Scientist: The target is a bacterial helix-turn-helix protein: MDKKEKIKQDFGSHLQKLRVSKDLSIRKLASRSNLEYSQVQRIEQGKVNITLSTIHALAEGLEISTAELFTY

The starting binder is an antibody Fv: VH: EVQLVESGGGLVKPGGSLRLSCAASGFTFRLEAMSWVRQTPEKRLEWVATIYAIGFSTYFPDSVQGRFTISRDNAKNSLYLQMNSLRAEDTAVYYCAREIVLGSRFGPDSWGQGTTVTVSS VL: DIVMTQTPLSLSVTPGQPASISCKSSQSLLDDDDENSLNWYLQKPGQSPQLLIYLASNRASGVPDRFSGSGSGTDFTLKISRVEAEDVGVYYCLQSSFRLLTFGGGTKVEIK

Folding the sequences together gives this model.
């Protein structure tokens, strides 16, 4: 697996665990982050190289720091 | 390969205490939610405790709430179950389990061999 | 509390014939992502449980396609299209809604 694909997959996996740990559905996280359901779903699947603004949106929706998104 | 090895089971009298341990290998332990599930002599499976990797939140069914404590030591790749005020109905094989995300929920995917706890006069 | 009811309690099946196991929950398991938090496990003789099916219908990695799950809401079914000797054991359903896990009572499958 190349390095870029592993980065996306590792982030997606961590995002899933954060979301489930906070008892949030994909639909609820997407709503709280002002993102589409499919955007969150594809990010969790490791299919997306996300933008800085998307990182901050997810952190806001999860009510955590951006640093915590990358603690894995 | 995922390996989970339970220990600390034994015979104990009602009202007694026992501490179970689970040694984990073959995965990044600090990143995974973990649980204890027991199997009664009647072969029923009963969830006992969960501890998350994130925030170390813990959850228990009413049947053991206040009597059991779950903890983890990420430096030692170890999971623990402290069982106090033991009762006859706590007699079971206790399994350590790794939980993974299965869609929108955590659920066990890997189980140890189990350790036997017998609570008897 | 959610009650999970499995039927039958036991099955004796001629090799190569189909088997069907029912799991019913006292409450709907459908979540707001339109997924059912219902898993199936097999415990073979002398072994620990192993995951077969998750989210009602998805086969876990390495599980043969003769195993299929179906159902939604409160009624769920595990089917084995052609039972083989290696399929003997006790099958359990599990609901995992909101940090609470409840297993069904189990269904023992034997070869006759």
């Amino acid at each position: 697996m190349d390095k870029k694909e592993k980065i996306k997959q590792d982030f997606g996996s961590h995002l899933q665990k954060l979301r489930v740990s906070k008892d949030l559905s994909i639909r609820k996280l997407a709503s709280r982050s002002n993102l589409e359901y499919s955007q969150v779903q594809r990010i969790e699947q490791g299919k997306v190289n996300i933008t800085l603004s998307t990182i901050h949106a997810l952190a806001e929706g999860l009510e955590i720091s951006t640093a915590e998104l990358f603690t894995y | 390969e995922v390996q989970l090895v339970e220990s600390g089971g034994g015979l104990v009298k009602p009202g007694g205490s026992l501490r179970l341990s689970c040694a984990a290998s073959g995965f990044t332990f600090r990143l995974e939610a973990m649980s204890w599930v027991r199997q009664t002599p009647e072969k029923r499976l009963e969830w006992v405790a969960t501890i998350y990797a994130i925030g170390f939140s813990t959850y228990f069914p009413d049947s053991v709430q206040g009597r059991f404590t779950i903890s983890r030591d990420n430096a030692k790749n170890s999971l623990y179950l402290q069982m106090n005020s033991l009762r006859a109905e706590d007699t079971a094989v206790y399994y350590c389990a790794r939980e993974i995300v299965l869609g929108s929920r955590f659920g066990p995917d890997s189980w140890g061999q189990g350790t036997t706890v017998t609570v008897s006069s | 509390d959610i009650v999970m009811t499995q039927t039958p309690l036991s099955l004796s099946v001629t090799p190569g014939q189909p088997a069907s196991i029912s799991c019913k929950s006292s409450q709907s398991l459908l979540d707001d992502d339109d997924e059912n938090s219902l898993n199936w496990y097999l415990q073979k003789p002398g072994q620990s449980p192993q995951l077969l099916i998750y989210l009602a219908s998805n086969r876990a990695s390495g599980v043969p396609d003769r195993f299929s799950g179906s159902g939604s809401g409160t009624d769920f079914t595990l089917k084995i299209s052609r039972v083989e000797a290696e399929d003997v054991g006790v099958y359990y359903c599990l609901q995992s809604s909101f940090r609470l896990l409840t297993f069904g009572g189990g269904t023992k499958v034997e070869i006759k």

Where do they meet?

Colleague: Mainly along target residues 16 to 27. Numbering is sequential along each chain; HC and LC mark the antibody's heavy and light chains, and unmarked residues are the target's. The HC loops cover the helix bearing Lys17, Val20 and Ser21, while LC aspartates meet Ser25, Ile26 and Arg27. All structures and binding effects here are computed, not measured.

Scientist: After HC S104L, HC F106W and LC R99S, does binding go down?

Colleague: Yes, predicted binding falls sharply. Originally HC Ser104 grazes Arg19 and Val20, HC Phe106 rests against Lys17 and Val20, and LC Arg99 meets Asp23. The variant cannot be placed reliably, so the cause is unclear.

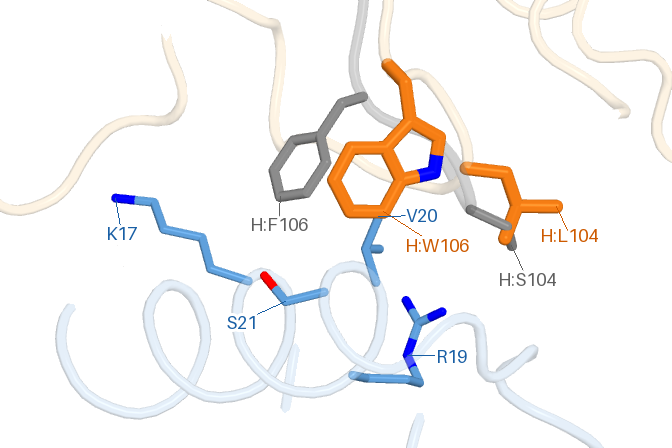
HC F106W and S104L are overlaid on the earlier pose near Lys17, Arg19 and Val20, with old side chains gray, new ones orange and target residues blue. The close-ups each come from a single predicted structure, whose polar contacts are dashed; the text follows the consensus of the predictions, so the two can differ.

Scientist: Do HC R30K, LC D33Y and LC R99Y improve binding?

Colleague: No, predicted binding is far worse, with no dependable pose. LC Asp33 normally hydrogen-bonds to the backbone of Ile26 and Arg27, where tyrosine may fit poorly, though the other replacements could contribute.

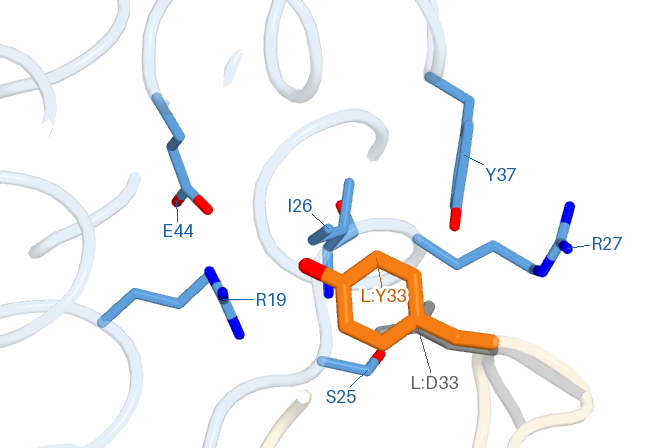
LC D33Y is overlaid on the earlier pose near Ser25, Ile26 and Arg27.

Scientist: Would HC S104N make a stronger or weaker binder?

Colleague: Stronger, by prediction, and it becomes the running best. Where serine only skims the target, this CDR-H3 asparagine hydrogen-bonds to Arg19 and lies against Ser25. Its longer, amide-bearing side chain probably supplies the reach. The Arg27 salt bridge also shifts from LC Asp34 to LC Asp33.

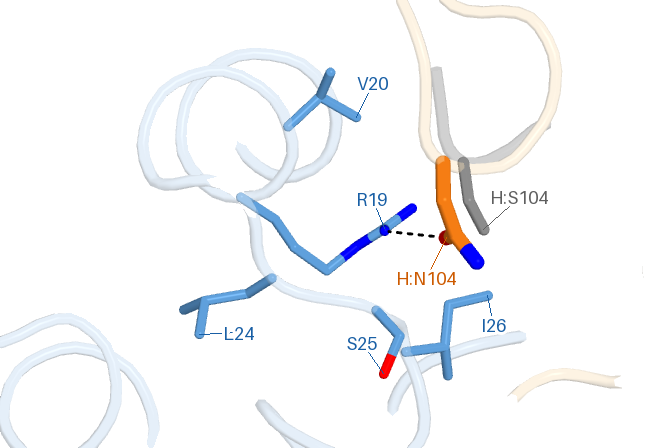
HC S104N is shown with Arg19, Val20 and Ser25.

Scientist: Is HC G103W a gain or a loss?

Colleague: A predicted loss. The backbone bond to Arg19 persists and tryptophan reaches Ile26 and Gln41, but HC Phe106 leaves Lys17 and LC Asp33 leaves Ser25. Accommodating the ring may disturb neighbouring packing.

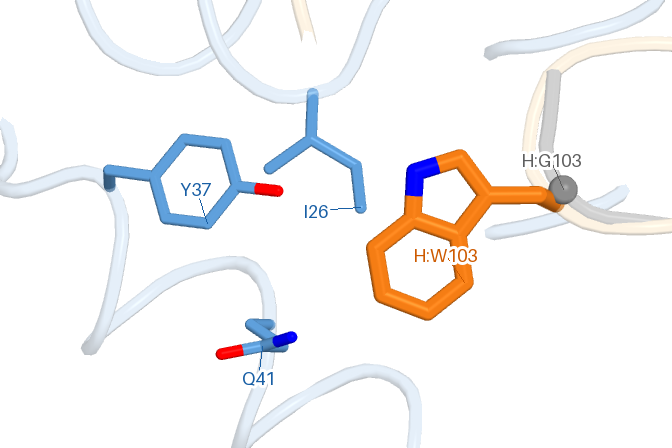
HC G103W is shown with Ile26, Tyr37 and Gln41.

Scientist: Are HC G55N, LC L30V and LC L100P favourable or unfavourable?

Colleague: Favourable in the model, so all three join the running best. HC Asn55 in CDR-H2 brushes Ser21, neither LC position holds the target before or after, and HC Phe106 loses Lys17. These contacts don't explain the gain.

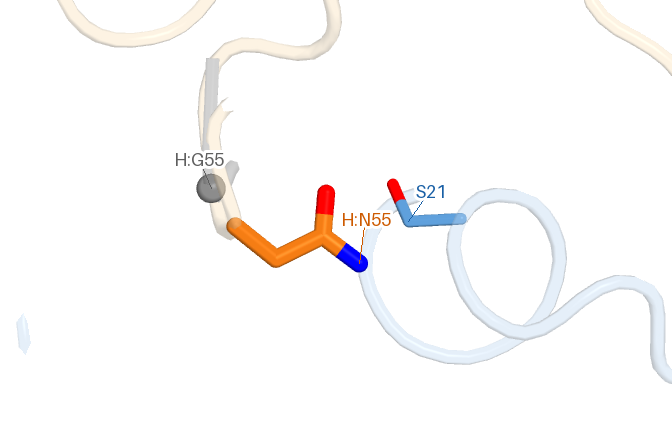
HC G55N is shown beside Ser21.

Scientist: Is HC Y52G likely to gain or lose affinity?

Colleague: It is expected to lose affinity. This CDR-H2 tyrosine lies against Ser21, and glycine offers no side chain in its place, which probably leaves that patch uncovered.

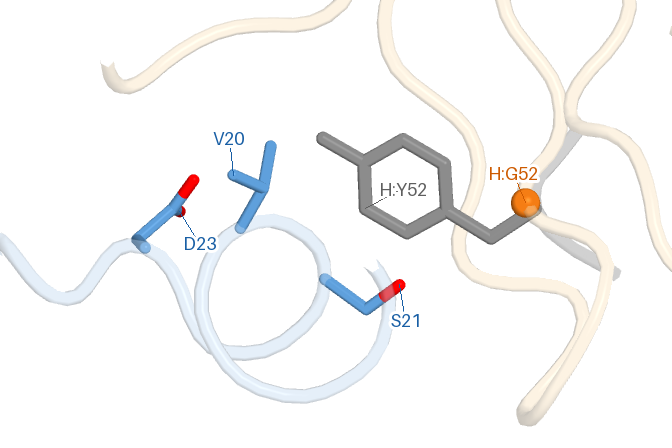
HC Y52G is shown with Val20, Ser21 and Asp23.

Scientist: After HC R30K, does binding go down?

Colleague: No, predicted binding stays about level, and the running best stands. The CDR-H1 arginine only grazes Tyr72; lysine keeps the charge and drops that apparently dispensable contact.

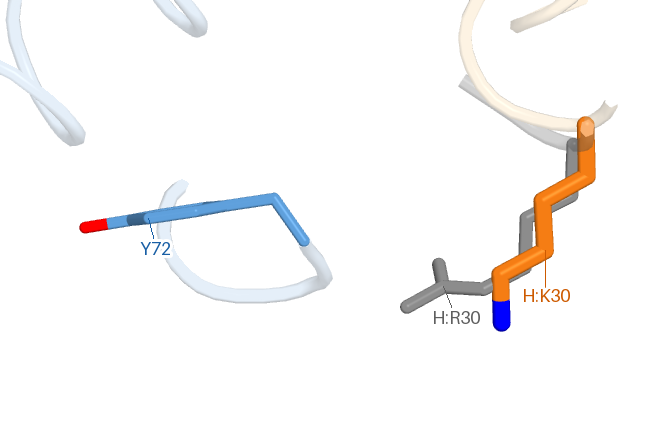
HC R30K is shown beside Tyr72.

Scientist: Do HC L31T, N104T and F106I improve binding?

Colleague: No, they make predicted binding much worse. HC Thr31 keeps the backbone bond to Lys17 but loses Tyr72, HC Thr104 gives up Arg19 and Ser25, and HC Ile106 loses Val20. New hydrogen bonds to Ser21 elsewhere seemingly cannot compensate.

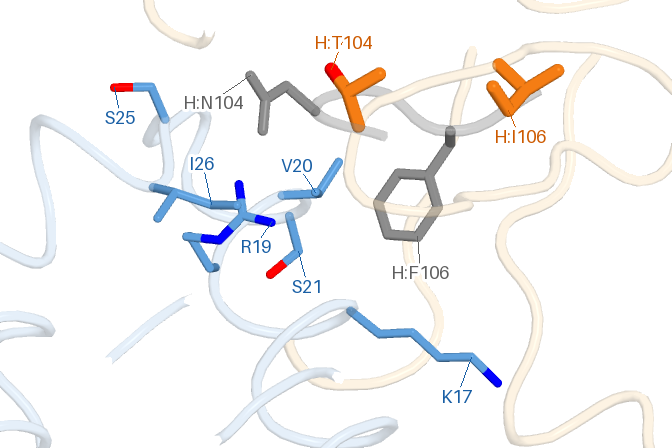
HC N104T and F106I are shown with Arg19, Val20 and Ser25.

Scientist: Would HC L31E, Y59F and G103S make a stronger or weaker binder?

Colleague: Weaker, as modelled. HC Glu31 loses leucine's Tyr72 packing and backbone bond to Lys17, and forms no salt bridge in return. HC Phe59 drops a faint Asp23 contact, while HC Ser103 contacts as little as glycine. HC position 31 is the likeliest cause, though it isn't isolated.

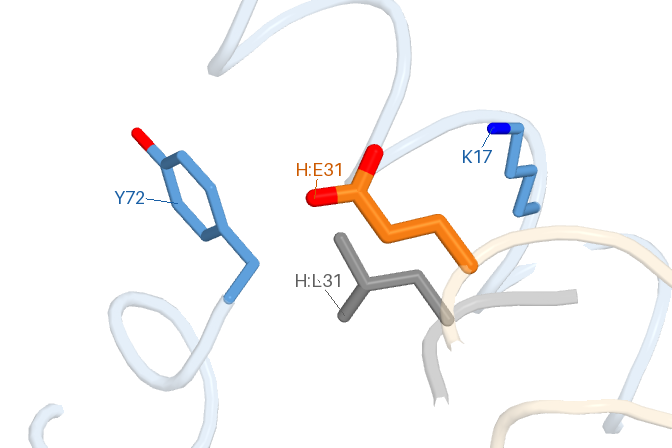
HC L31E is shown with Lys17 and Tyr72.

Scientist: Are HC S57K, HC N104S and LC S97I a gain or a loss?

Colleague: Seemingly a loss, by prediction. Restoring HC Ser104 removes the Arg19 bond and Ser25 packing, consistent with asparagine's earlier benefit. The other two positions have no lasting contact either way, but some Lys17 contacts and the Arg27 salt bridge disappear.

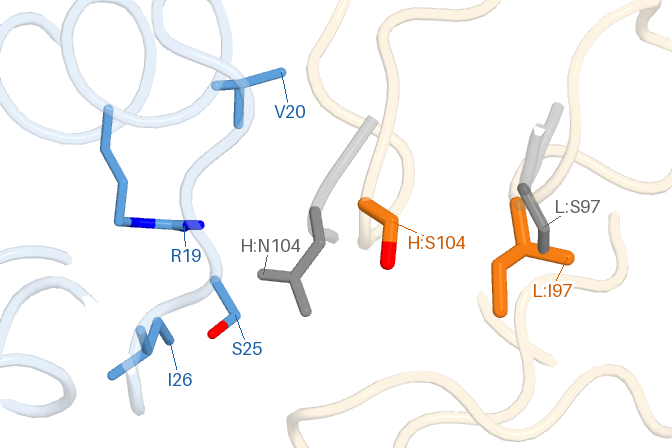
HC N104S and LC S97I are shown with Arg19, Val20 and Ser25.

Scientist: Are HC Y52S, HC V101L and LC R99H favourable or unfavourable?

Colleague: Strongly unfavourable in the prediction. HC Ser52 still meets Ser21, and HC Leu101 still covers Gln16, Lys17 and Val20. However, the salt bridge LC Arg99 now makes with Asp23 goes, as does the one to Arg27. Mostly uncharged histidine may substitute poorly, though the blame could be shared.

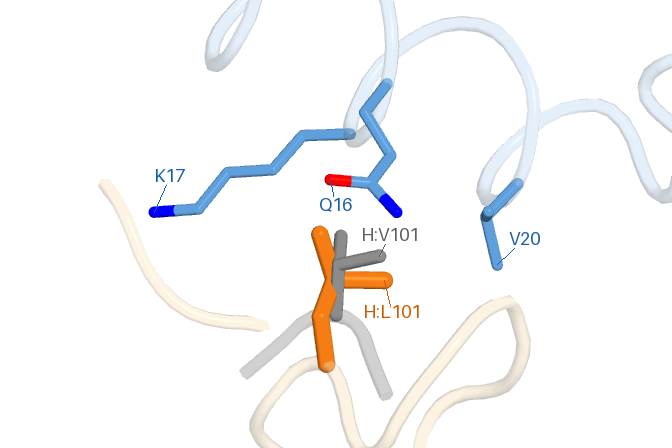
HC V101L is shown with Gln16, Lys17 and Val20.

Scientist: With HC R30Y, L31M and F106H, is affinity likely to rise or fall?

Colleague: It is expected to fall steeply. Both CDR-H1 positions lose Tyr72, and HC Met31 lacks the backbone bond to Lys17. HC His106 keeps Val20, but the Arg27 salt bridge breaks, suggesting a disturbance across the site.

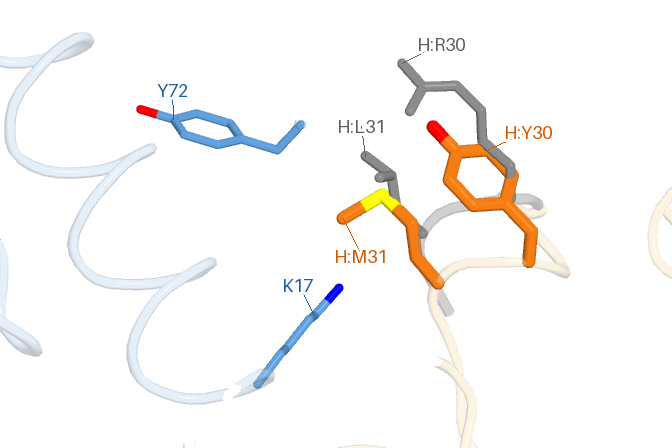
HC L31M and R30Y are shown with Lys17 and Tyr72.

Scientist: After HC R30S, N55M and N104M, does binding go down?

Colleague: Yes, computed binding drops a long way. Light contacts with Tyr72 and Ser21 vanish, along with the Arg27 salt bridge. HC Met104 rests on Leu24 and Ser25 but loses the Arg19 bond, so nonpolar packing may be a poor exchange there.

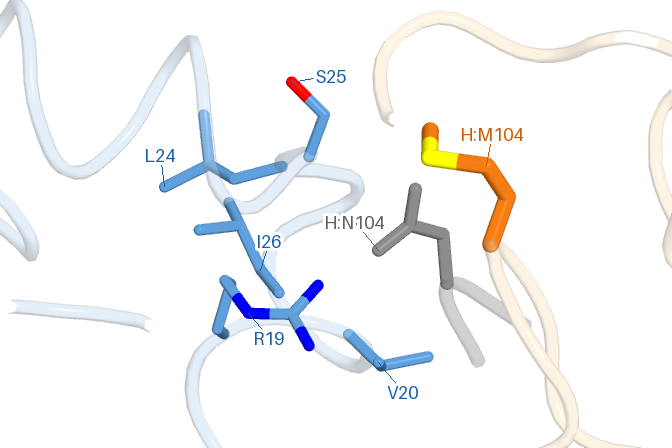
HC N104M is shown with Arg19, Leu24 and Ser25.

Scientist: Do HC I54V, HC N104I and LC D33Y improve binding?

Colleague: No, predicted binding is far worse, and the pose is uncertain. The replacements shorten HC Ile54, which covers Lys17 and Leu18, and remove the groups that bond to Arg19, Ile26 and Arg27. Any of these could matter.

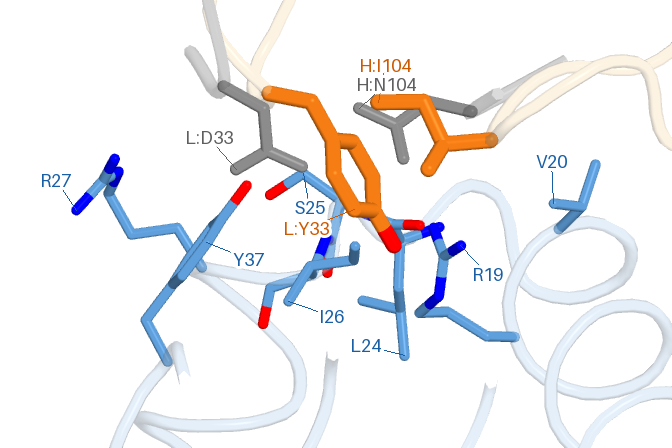
LC D33Y and HC N104I are overlaid on the earlier pose near Arg19, Ile26 and Arg27.

Scientist: Would HC I100V, HC L102F and LC F98Q make a stronger or weaker binder?

Colleague: Stronger in the model, and all three enter the running best. None holds the target before or after. Yet the HC Gly103 backbone now bonds to Arg19, HC Asn104 bonds to the Ile26 backbone, and HC Phe106 regains Lys17. Together the replacements may reposition CDR-H3.

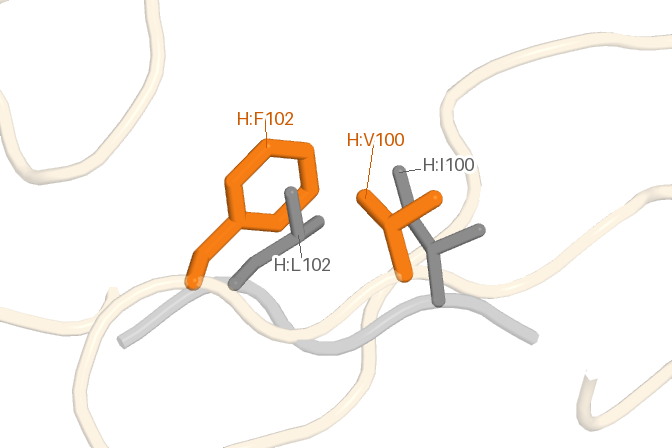
HC I100V and L102F are shown, with no target residue close enough to draw.

Scientist: Are HC E32V, HC Y52N and LC D33E a gain or a loss?

Colleague: A large predicted loss. HC Val32 cannot keep glutamate's salt bridge to Lys17, and HC Asn52 scarcely reaches Ser21. LC Glu33 retains the backbone bonds but loses the Arg27 salt bridge, suggesting that length matters alongside charge.

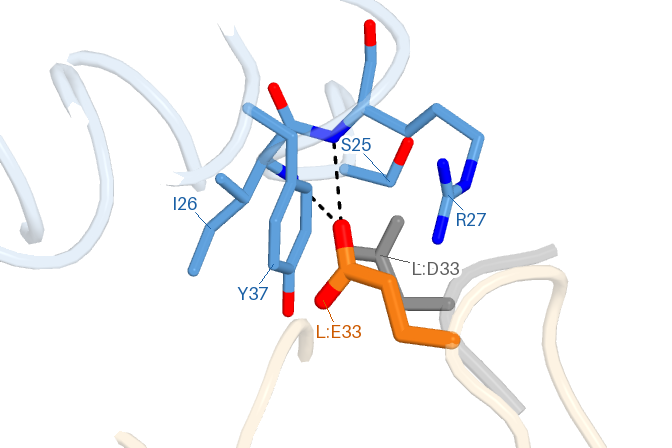
LC D33E is shown with Ile26, Arg27 and Tyr37.

Scientist: Which design is best across the trials?

Colleague: The one carrying HC G55N, I100V, L102F and S104N with LC L30V, F98Q and L100P, predicted to bind far better than the start: VH: EVQLVESGGGLVKPGGSLRLSCAASGFTFRLEAMSWVRQTPEKRLEWVATIYAINFSTYFPDSVQGRFTISRDNAKNSLYLQMNSLRAEDTAVYYCAREVVFGNRFGPDSWGQGTTVTVSS VL: DIVMTQTPLSLSVTPGQPASISCKSSQSLVDDDDENSLNWYLQKPGQSPQLLIYLASNRASGVPDRFSGSGSGTDFTLKISRVEAEDVGVYYCLQSSQRPLTFGGGTKVEIK

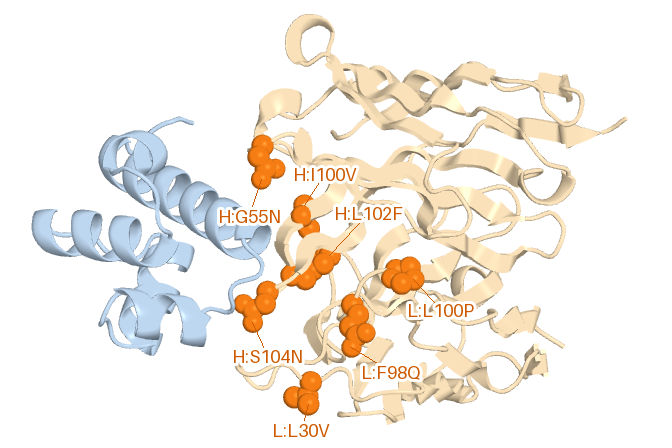
The final complex shows the target in pale blue and the binder in pale orange, with changed side chains as orange spheres.

Scientist: What does this target want from a binder?

Colleague: The predictions favour acidic partners for Lys17 and Arg27, supplied by HC Glu32 and LC Asp33, with LC Asp32 bonding to Ser25. Along the helix they favour aromatic or aliphatic cover from HC Tyr52, HC Ile54, HC Val101 and HC Phe106, plus HC Leu31's backbone bond. Near Arg19, they favour small HC Gly103 and the amide of HC Asn104.

Single replacements argue against tryptophan at HC 103 and against stripping away HC Tyr52's ring. Combined trials caution, less decisively, against nonpolar residues at HC 104 and against replacing HC Leu31, HC Phe106, LC Asp33 or LC Arg99. Loop positions off the interface are worth varying, as they may help seat the residues that do touch.